User: Which surface of this oxidoreductase does the minibinder cover?

Target: MSKVWLITGSSRGFGKELVKAVLASGNQVIATARNSKQLDYLVEEYGDQVRTFSLDVTDPKAALSAVKLAVDSFGRLDVVVNNAGYANSAPIEEMTDEDFRAQIETNLFGVVNVTKAALPVLRKQRSGHFVQFSSVGGRVGGTPGMGAYQTAKYAVEGFSEVLSNEVKPFGVKVTIIEPGAFRTDWQGASMDMAEVSEDYLQTVGQMHQFRLATEGKQPGDPARAAKIIMDIVNLEEPPLRLLLGAGAVEAAEKSSRSRAEEVDTWAEVSRSADFPTETD

Starting binder: SESLKRVEGVVEELSEEHDSAILSFFERDGNEPEHEFPITFLMLELFAFDIWFTLRFVPDLRIQITGISKEGEKKIYNLFGKNGEVAIEKGKEN

In silico complex, binder last:
Amino acid sequence: MSKVWLITGSSRGFGKELVKAVLASGNQVIATARNSKQLDYLVEEYGDQVRTFSLDVTDPKAALSAVKLAVDSFGRLDVVVNNAGYANSAPIEEMTDEDFRAQIETNLFGVVNVTKAALPVLRKQRSGHFVQFSSVGGRVGGTPGMGAYQTAKYAVEGFSEVLSNEVKPFGVKVTIIEPGAFRTDWQGASMDMAEVSEDYLQTVGQMHQFRLATEGKQPGDPARAAKIIMDIVNLEEPPLRLLLGAGAVEAAEKSSRSRAEEVDTWAEVSRSADFPTETD
Amino acid sequence: SESLKRVEGVVEELSEEHDSAILSFFERDGNEPEHEFPITFLMLELFAFDIWFTLRFVPDLRIQITGISKEGEKKIYNLFGKNGEVAIEKGKEN
């Protein structure tokens, strides 16, 4: 069944591959990027099946305009993909306050803005599906250098889980996408890896060296990810969270076991914070 | 698929007997690293999963871990993808 998609961050990476796959399958798309000229080739190939829009997701009014364009052009909105985002890597101490906050504005509040813009439309329709791009780093944290990025992605997951429970009575679905390492056509050029002070060389510095050594060797295929996402939005009962990539699955399993062990280790201490019960 | 445990075991073994390590990235049959850097065992423990995972999907990559003792003695392990897992071979000490 043909659907109307709104996809942020459509010019590269996951967004680009998803837009291409969604259009090739006969769906309609509002494809957005900060510079919509990067999307002109889609209009040349697909004509009236696609509309492009320059969208800075940090601007709530622009998010409203993107949603309005979907309704005006195609009469409805079925799938909202919050994919726009970026990451810069630096030690938490050394990342500028401006850069940290800018990553939060784009990666978290960009999702909030687009979601809030779309919600009244989907609620009135009694149908729709939010596809919220997080990261495996949004549930398995602790990566040196990724403090701002992972803070935002953890927050997206918290926001999206609350959203899911609130909108389920409307027939609106939420899926959080948690990718691992994927080979995108933008081979890490979107991530700024700052030079670090001597004190941080043994953690953040070594992480930066590892990324340089493994660039272009990422195992994930964004085209395969796009097909999986299209399959998921057609399910009656889609998952709330979907890991993408075997590495993401392995990392999540390891993290879950470690966290459960920590809970078990400290459970007696944790329970002792309660008032005594009627028995002792 | 217990090759992850073997990779983790190599890192643990090296950390018990050595002060520092070097992580080196080679083409599978290459003699010169494309990239290499000194690494702490703390970070190597963090990387063990990523090393194992990367090697499974990049057939022309070989990663070498060189432990260096306080006396300067080296112990070398070469890691590479094989049959969907990771094989580990002891390297030549020079």

Model: It covers the target helix bearing Gln206, Met207 and Phe210, loop residues including Pro144, Lys217 and Pro219, and a helical stretch from Ala246 to Lys254. All structures and outcomes here are computed rather than measured, with each effect judged by comparing predicted interfaces. Each candidate is made from the best design so far, the parent.

User: What does F25H do?

Model: The binder's Phe25, on strand 1, rests against the target's Phe210 and Ala213. The edit is predicted to be damaging. No reliable binding pose emerges, but histidine may be too polar for this patch.

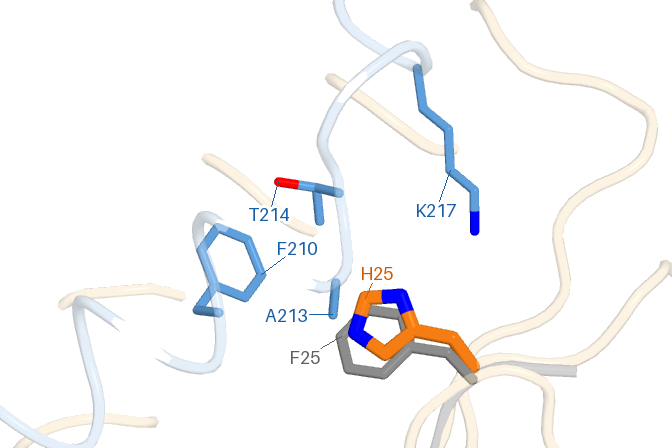
F25H near target Phe210 and Ala213, with the old side chain gray, the new one orange and target residues blue. In every panel, a dashed line is a polar contact in that particular model; the text counts only contacts that most of the models share.

User: And E34L?

Model: Glu34, on binder strand 2, only grazes the target's Lys217. The edit is predicted to be tolerated, and the parent stays. Leucine makes no lasting contact, suggesting a peripheral position.

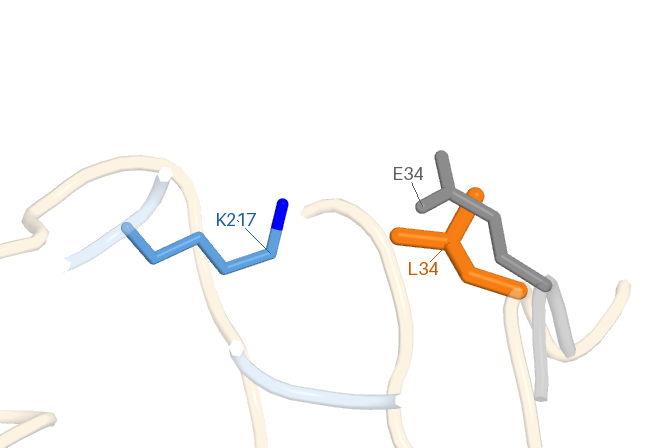
E34L beside target Lys217.

User: What about E8L?

Model: Glu8, on binder helix 1, forms a salt bridge with the target's Lys254. This candidate scores level with the parent and is not kept. The bridge disappears, so it probably contributes little.

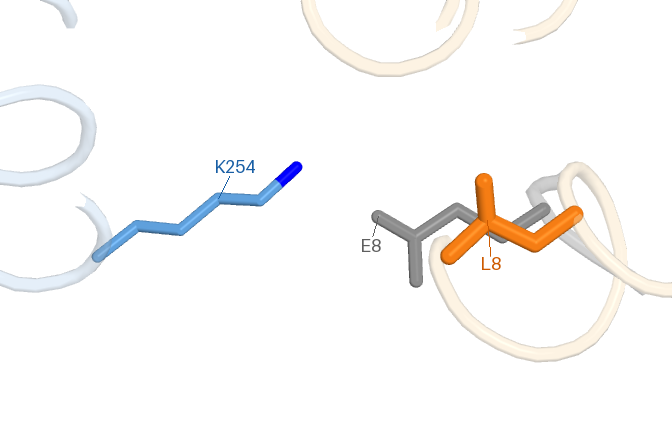
E8L beside target Lys254.

User: How does H35S/M43H fare?

Model: The binder's His35 hydrogen-bonds to target Gln209 and touches Ala213, while Met43, on binder helix 2, lies against target Pro144, Thr203 and Gln206. Predicted binding is far weaker, with no dependable pose. Losing either set of contacts could be responsible.

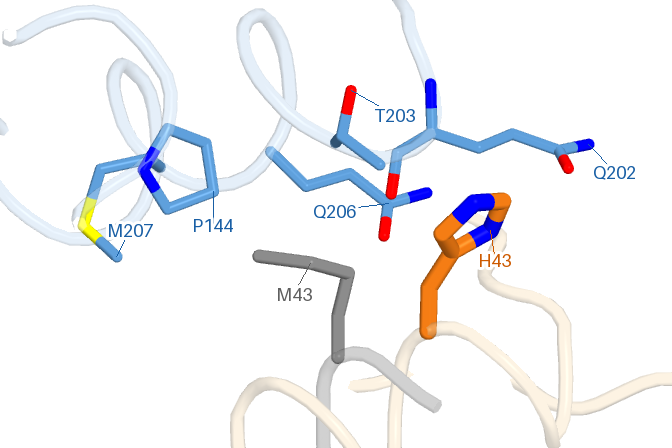
M43H among target Pro144, Thr203 and Gln206.

User: And I39Y/F47S?

Model: Ile39, on binder strand 2, touches target Gln206, and Phe47, on helix 2, meets target Gln206, Met207 and Phe210. The candidate scores far below the parent and cannot be placed reliably. Serine may leave a cavity, or tyrosine may crowd its neighbours.

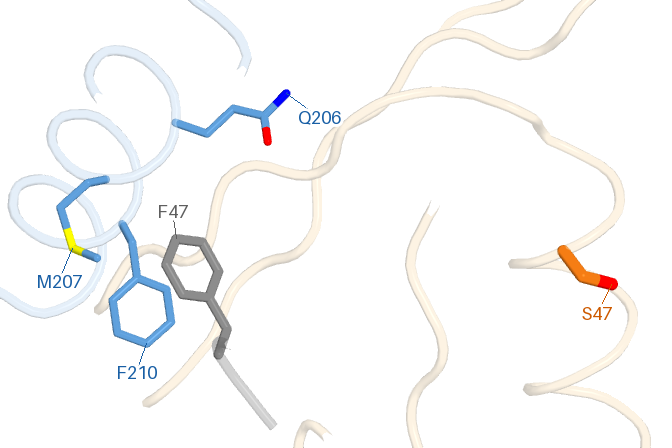
F47S laid onto the parent's pose, near target Gln206, Met207 and Phe210.

User: What happens with F37L?

Model: Phe37, on binder strand 2, leans on the target's Gln209 and Phe210. This candidate is expected to be a much weaker binder. Its pose is uncertain, but since leucine is also hydrophobic, the ring's size or flatness probably matters.

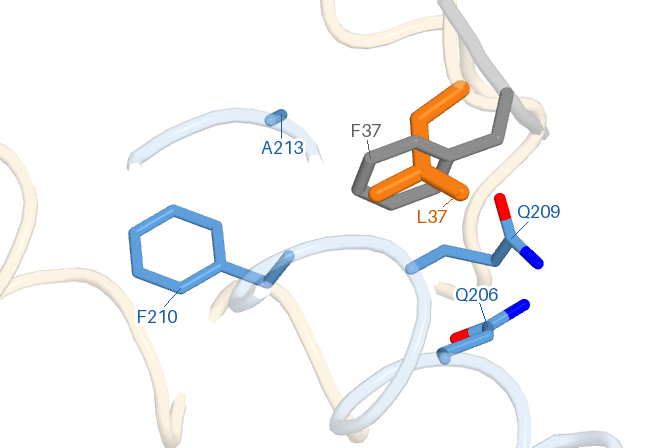
F37L near target Gln209 and Phe210.

User: What about F25Y?

Model: The edit replaces the binder ring that meets target Phe210 and Ala213. It underperforms in silico, without a trustworthy pose. Tyrosine and histidine both add polar atoms, so this spot seems to prefer a wholly nonpolar ring.

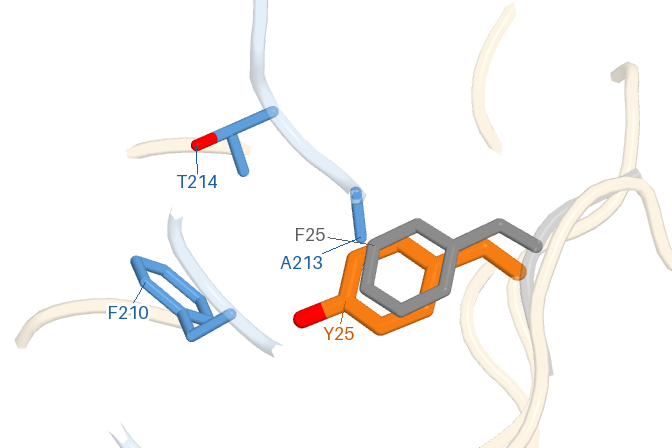
F25Y near target Phe210, Ala213 and Thr214.

User: And V58Q?

Model: Val58, in a binder loop, touches the target's Lys217. Predicted binding is essentially unchanged, so the parent stays. Glutamine keeps that contact and hydrogen-bonds to the lysine's backbone, perhaps merely replacing a bond to water.

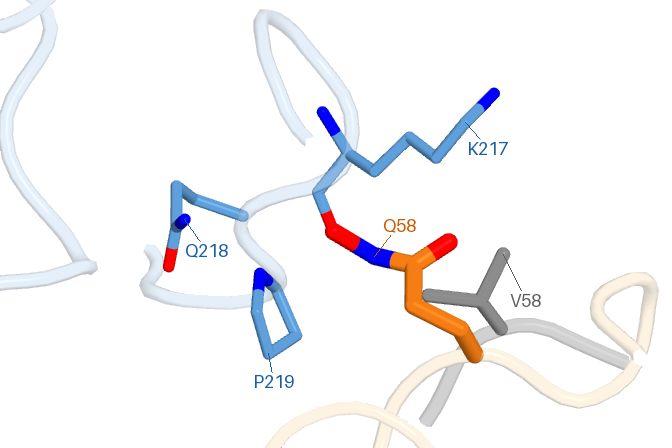
V58Q beside target Lys217 and Pro219.

User: What does F53A/V58N do?

Model: Phe53, on binder helix 2, contacts target Pro219, Ala246 and Gly247, and Val58 meets target Lys217. The candidate scores far above the parent and replaces it. Ala53 has no steady contact, while Asn58 lies against Lys217 and hydrogen-bonds to its backbone and to target Arg183. Relief of crowding, the new bonds or both could explain the gain.

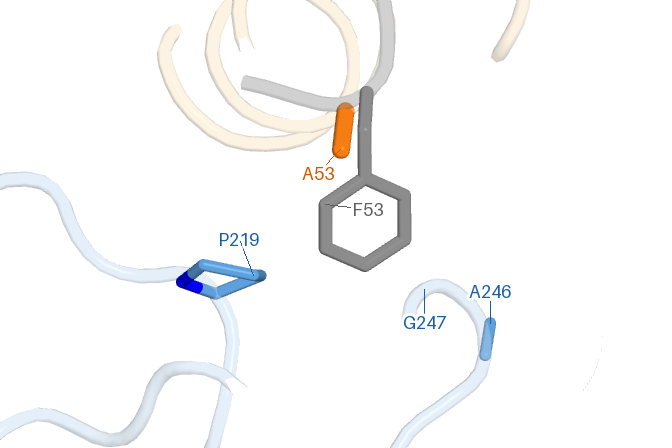
F53A near target Pro219, Ala246 and Gly247.

User: And E8V/F37T?

Model: The binder's Glu8 pairs with target Lys254, and its Phe37 covers target Gln209 and Phe210. The pair is predicted to be severely damaging. Val8 loses the bridge, Thr37 only brushes Gln209, and nearby contacts shift. Given the earlier single edits, the missing ring is the likelier cause.

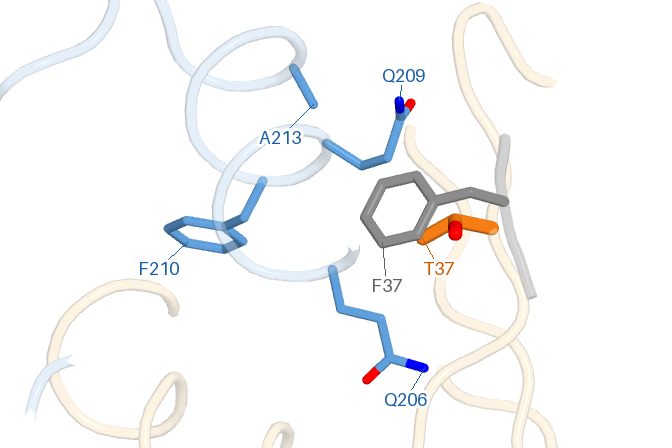
F37T near target Gln209 and Phe210.

User: How about I39V?

Model: The binder's Ile39 sits against target Gln206. Predicted binding is stronger, and this becomes the parent. Valine, one carbon smaller, touches the same residue, so the contacts do not explain the gain.

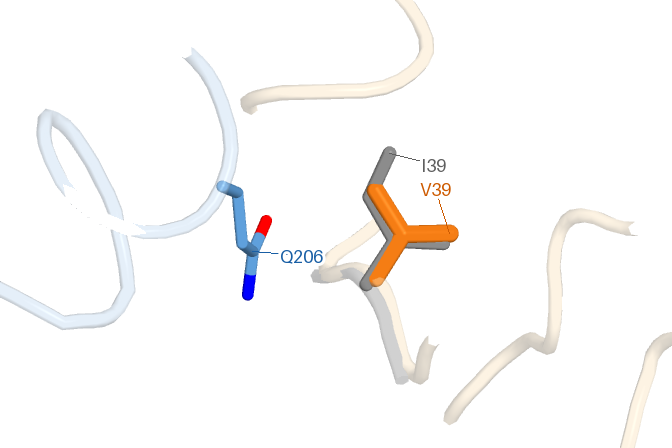
I39V beside target Gln206.

User: What comes of F49T/I51D?

Model: Both lie on binder helix 2, where Phe49 meets target Gly247 and Glu250, and Ile51 meets target Phe210. The candidate scores below the parent. Thr49 touches target Ala251 and hydrogen-bonds to Lys254, and Asp51 stays against Phe210. The binder's Arg56 gains a salt bridge to Glu250, but its Asp50 and Trp52 lose contacts. Burying a charge beside Phe210 may be costly, though neither edit is isolated.

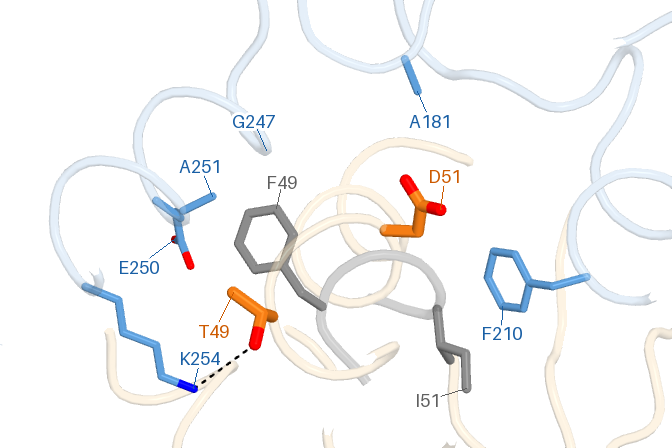
F49T/I51D near target Phe210, Glu250, Ala251 and Lys254.

User: And F49I/A53V?

Model: The binder's Phe49 rests on target Gly247 and Glu250, while Ala53 scarcely reaches target Pro219. This candidate greatly outperforms the parent in silico and takes its place. Ile49 keeps those contacts and adds target Ala251, Val53 meets Pro219 and Gly247, and the binder's Leu4 now reaches Glu250. Medium, branched side chains may fit this surface more closely, but the credit cannot be divided.

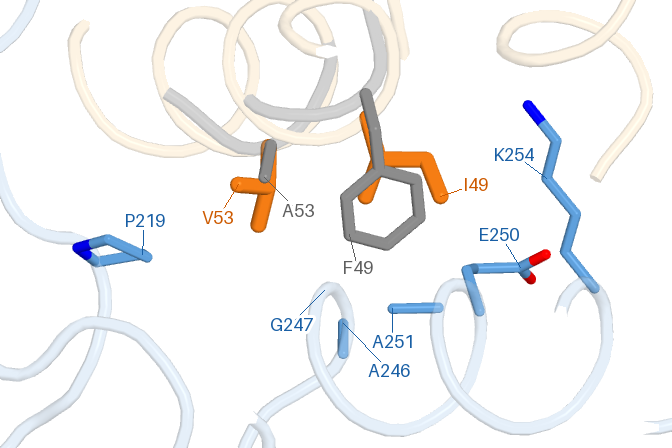
F49I/A53V near target Pro219, Gly247, Glu250 and Ala251.

User: What does I51E do?

Model: The binder's Ile51 contacts target Phe210. The candidate is expected to be a far weaker binder, and its pose is unresolved. As with aspartate, the likely problem is stripping water from a charge to set it against a nonpolar ring.

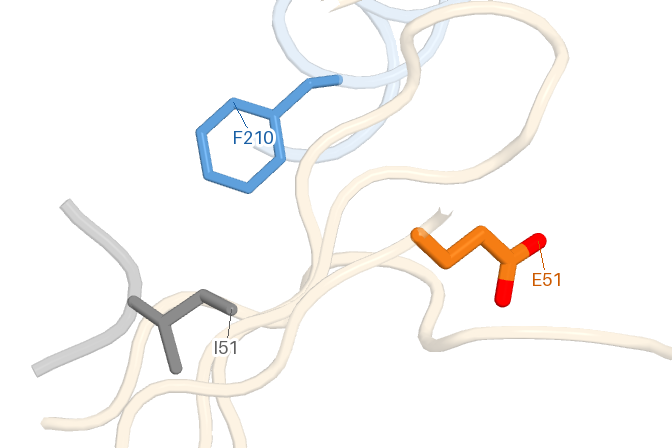
I51E laid onto the parent's pose, beside target Phe210.

User: How does P38L/N58W fare?

Model: Pro38, on binder strand 2, skims target Gln206, and Asn58 touches target Lys217 and bonds to its backbone. Predicted binding is weaker. Leu38 remains marginal, while Trp58 keeps the Lys217 interactions and reaches target Arg183. The contacts offer no clear reason, although losing proline's rigidity or adding bulk might matter.

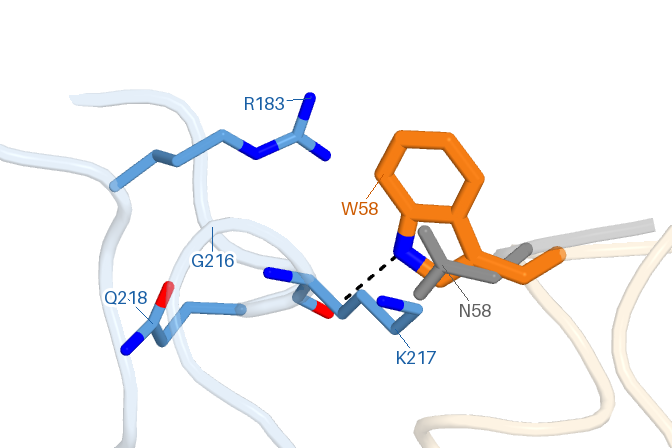
N58W near target Arg183 and Lys217.

User: And F47K?

Model: In this parent, Phe47 lies against target Met207 and Phe210. The edit is predicted to be damaging. Lysine reaches the same residues, and the binder's Leu46 gains contact with Met207, but a flexible, charged chain probably substitutes poorly for a ring here.

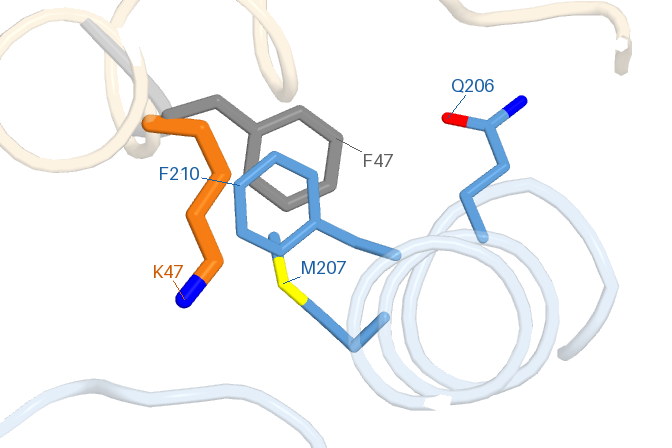
F47K near target Met207 and Phe210.

User: What about L4E?

Model: Leu4, on binder helix 1, touches target Glu250. The candidate scores about the same, and the parent stays. Glutamate keeps the contact despite the like charges, perhaps because water screens them.

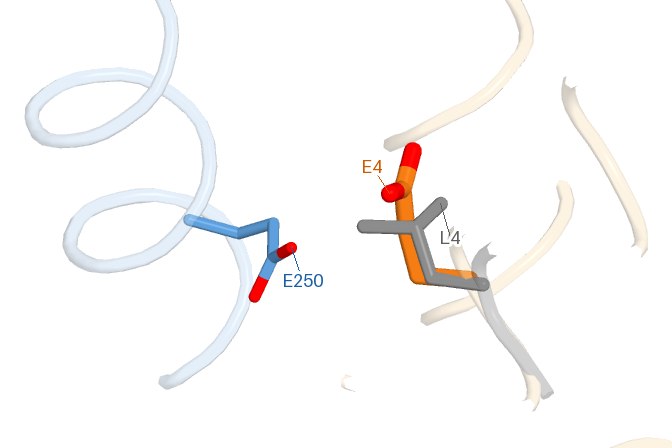
L4E beside target Glu250.

User: Which design is best overall?

Model: The one carrying I39V/F49I/F53V/V58N relative to the start, which it far surpasses in predicted binding.

Final binder: SESLKRVEGVVEELSEEHDSAILSFFERDGNEPEHEFPVTFLMLELFAIDIWVTLRFNPDLRIQITGISKEGEKKIYNLFGKNGEVAIEKGKEN

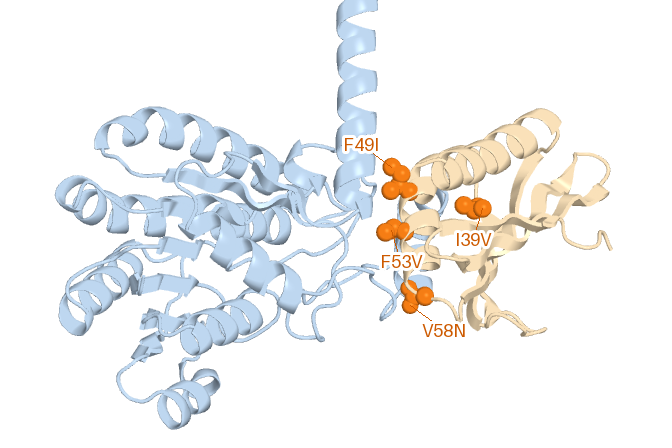
The final complex, with the target pale blue, the binder pale orange and side chains that differ from the start as orange spheres.

User: What does this target want from a binder?

Model: The predictions favor nonpolar side chains around the target's Phe210: phenylalanine at binder positions 25, 37 and 47, and isoleucine at 51. Near target Gln206, they favor valine over isoleucine at 39. The binder's His35 and Met43 are worth keeping, although they are only tested together.

Toward target Pro219 and Gly247, the favored combination is Ile49 and Val53 in place of large rings, with Asn58 bonding to the backbone of target Lys217. Binder positions 4, 8 and 34 appear more forgiving.

The predictions argue against placing charged or polar side chains at 25, 47 or 51, and against shrinking the ring at 37. Close nonpolar fit seems to count for more than an added hydrogen bond or salt bridge at the edge.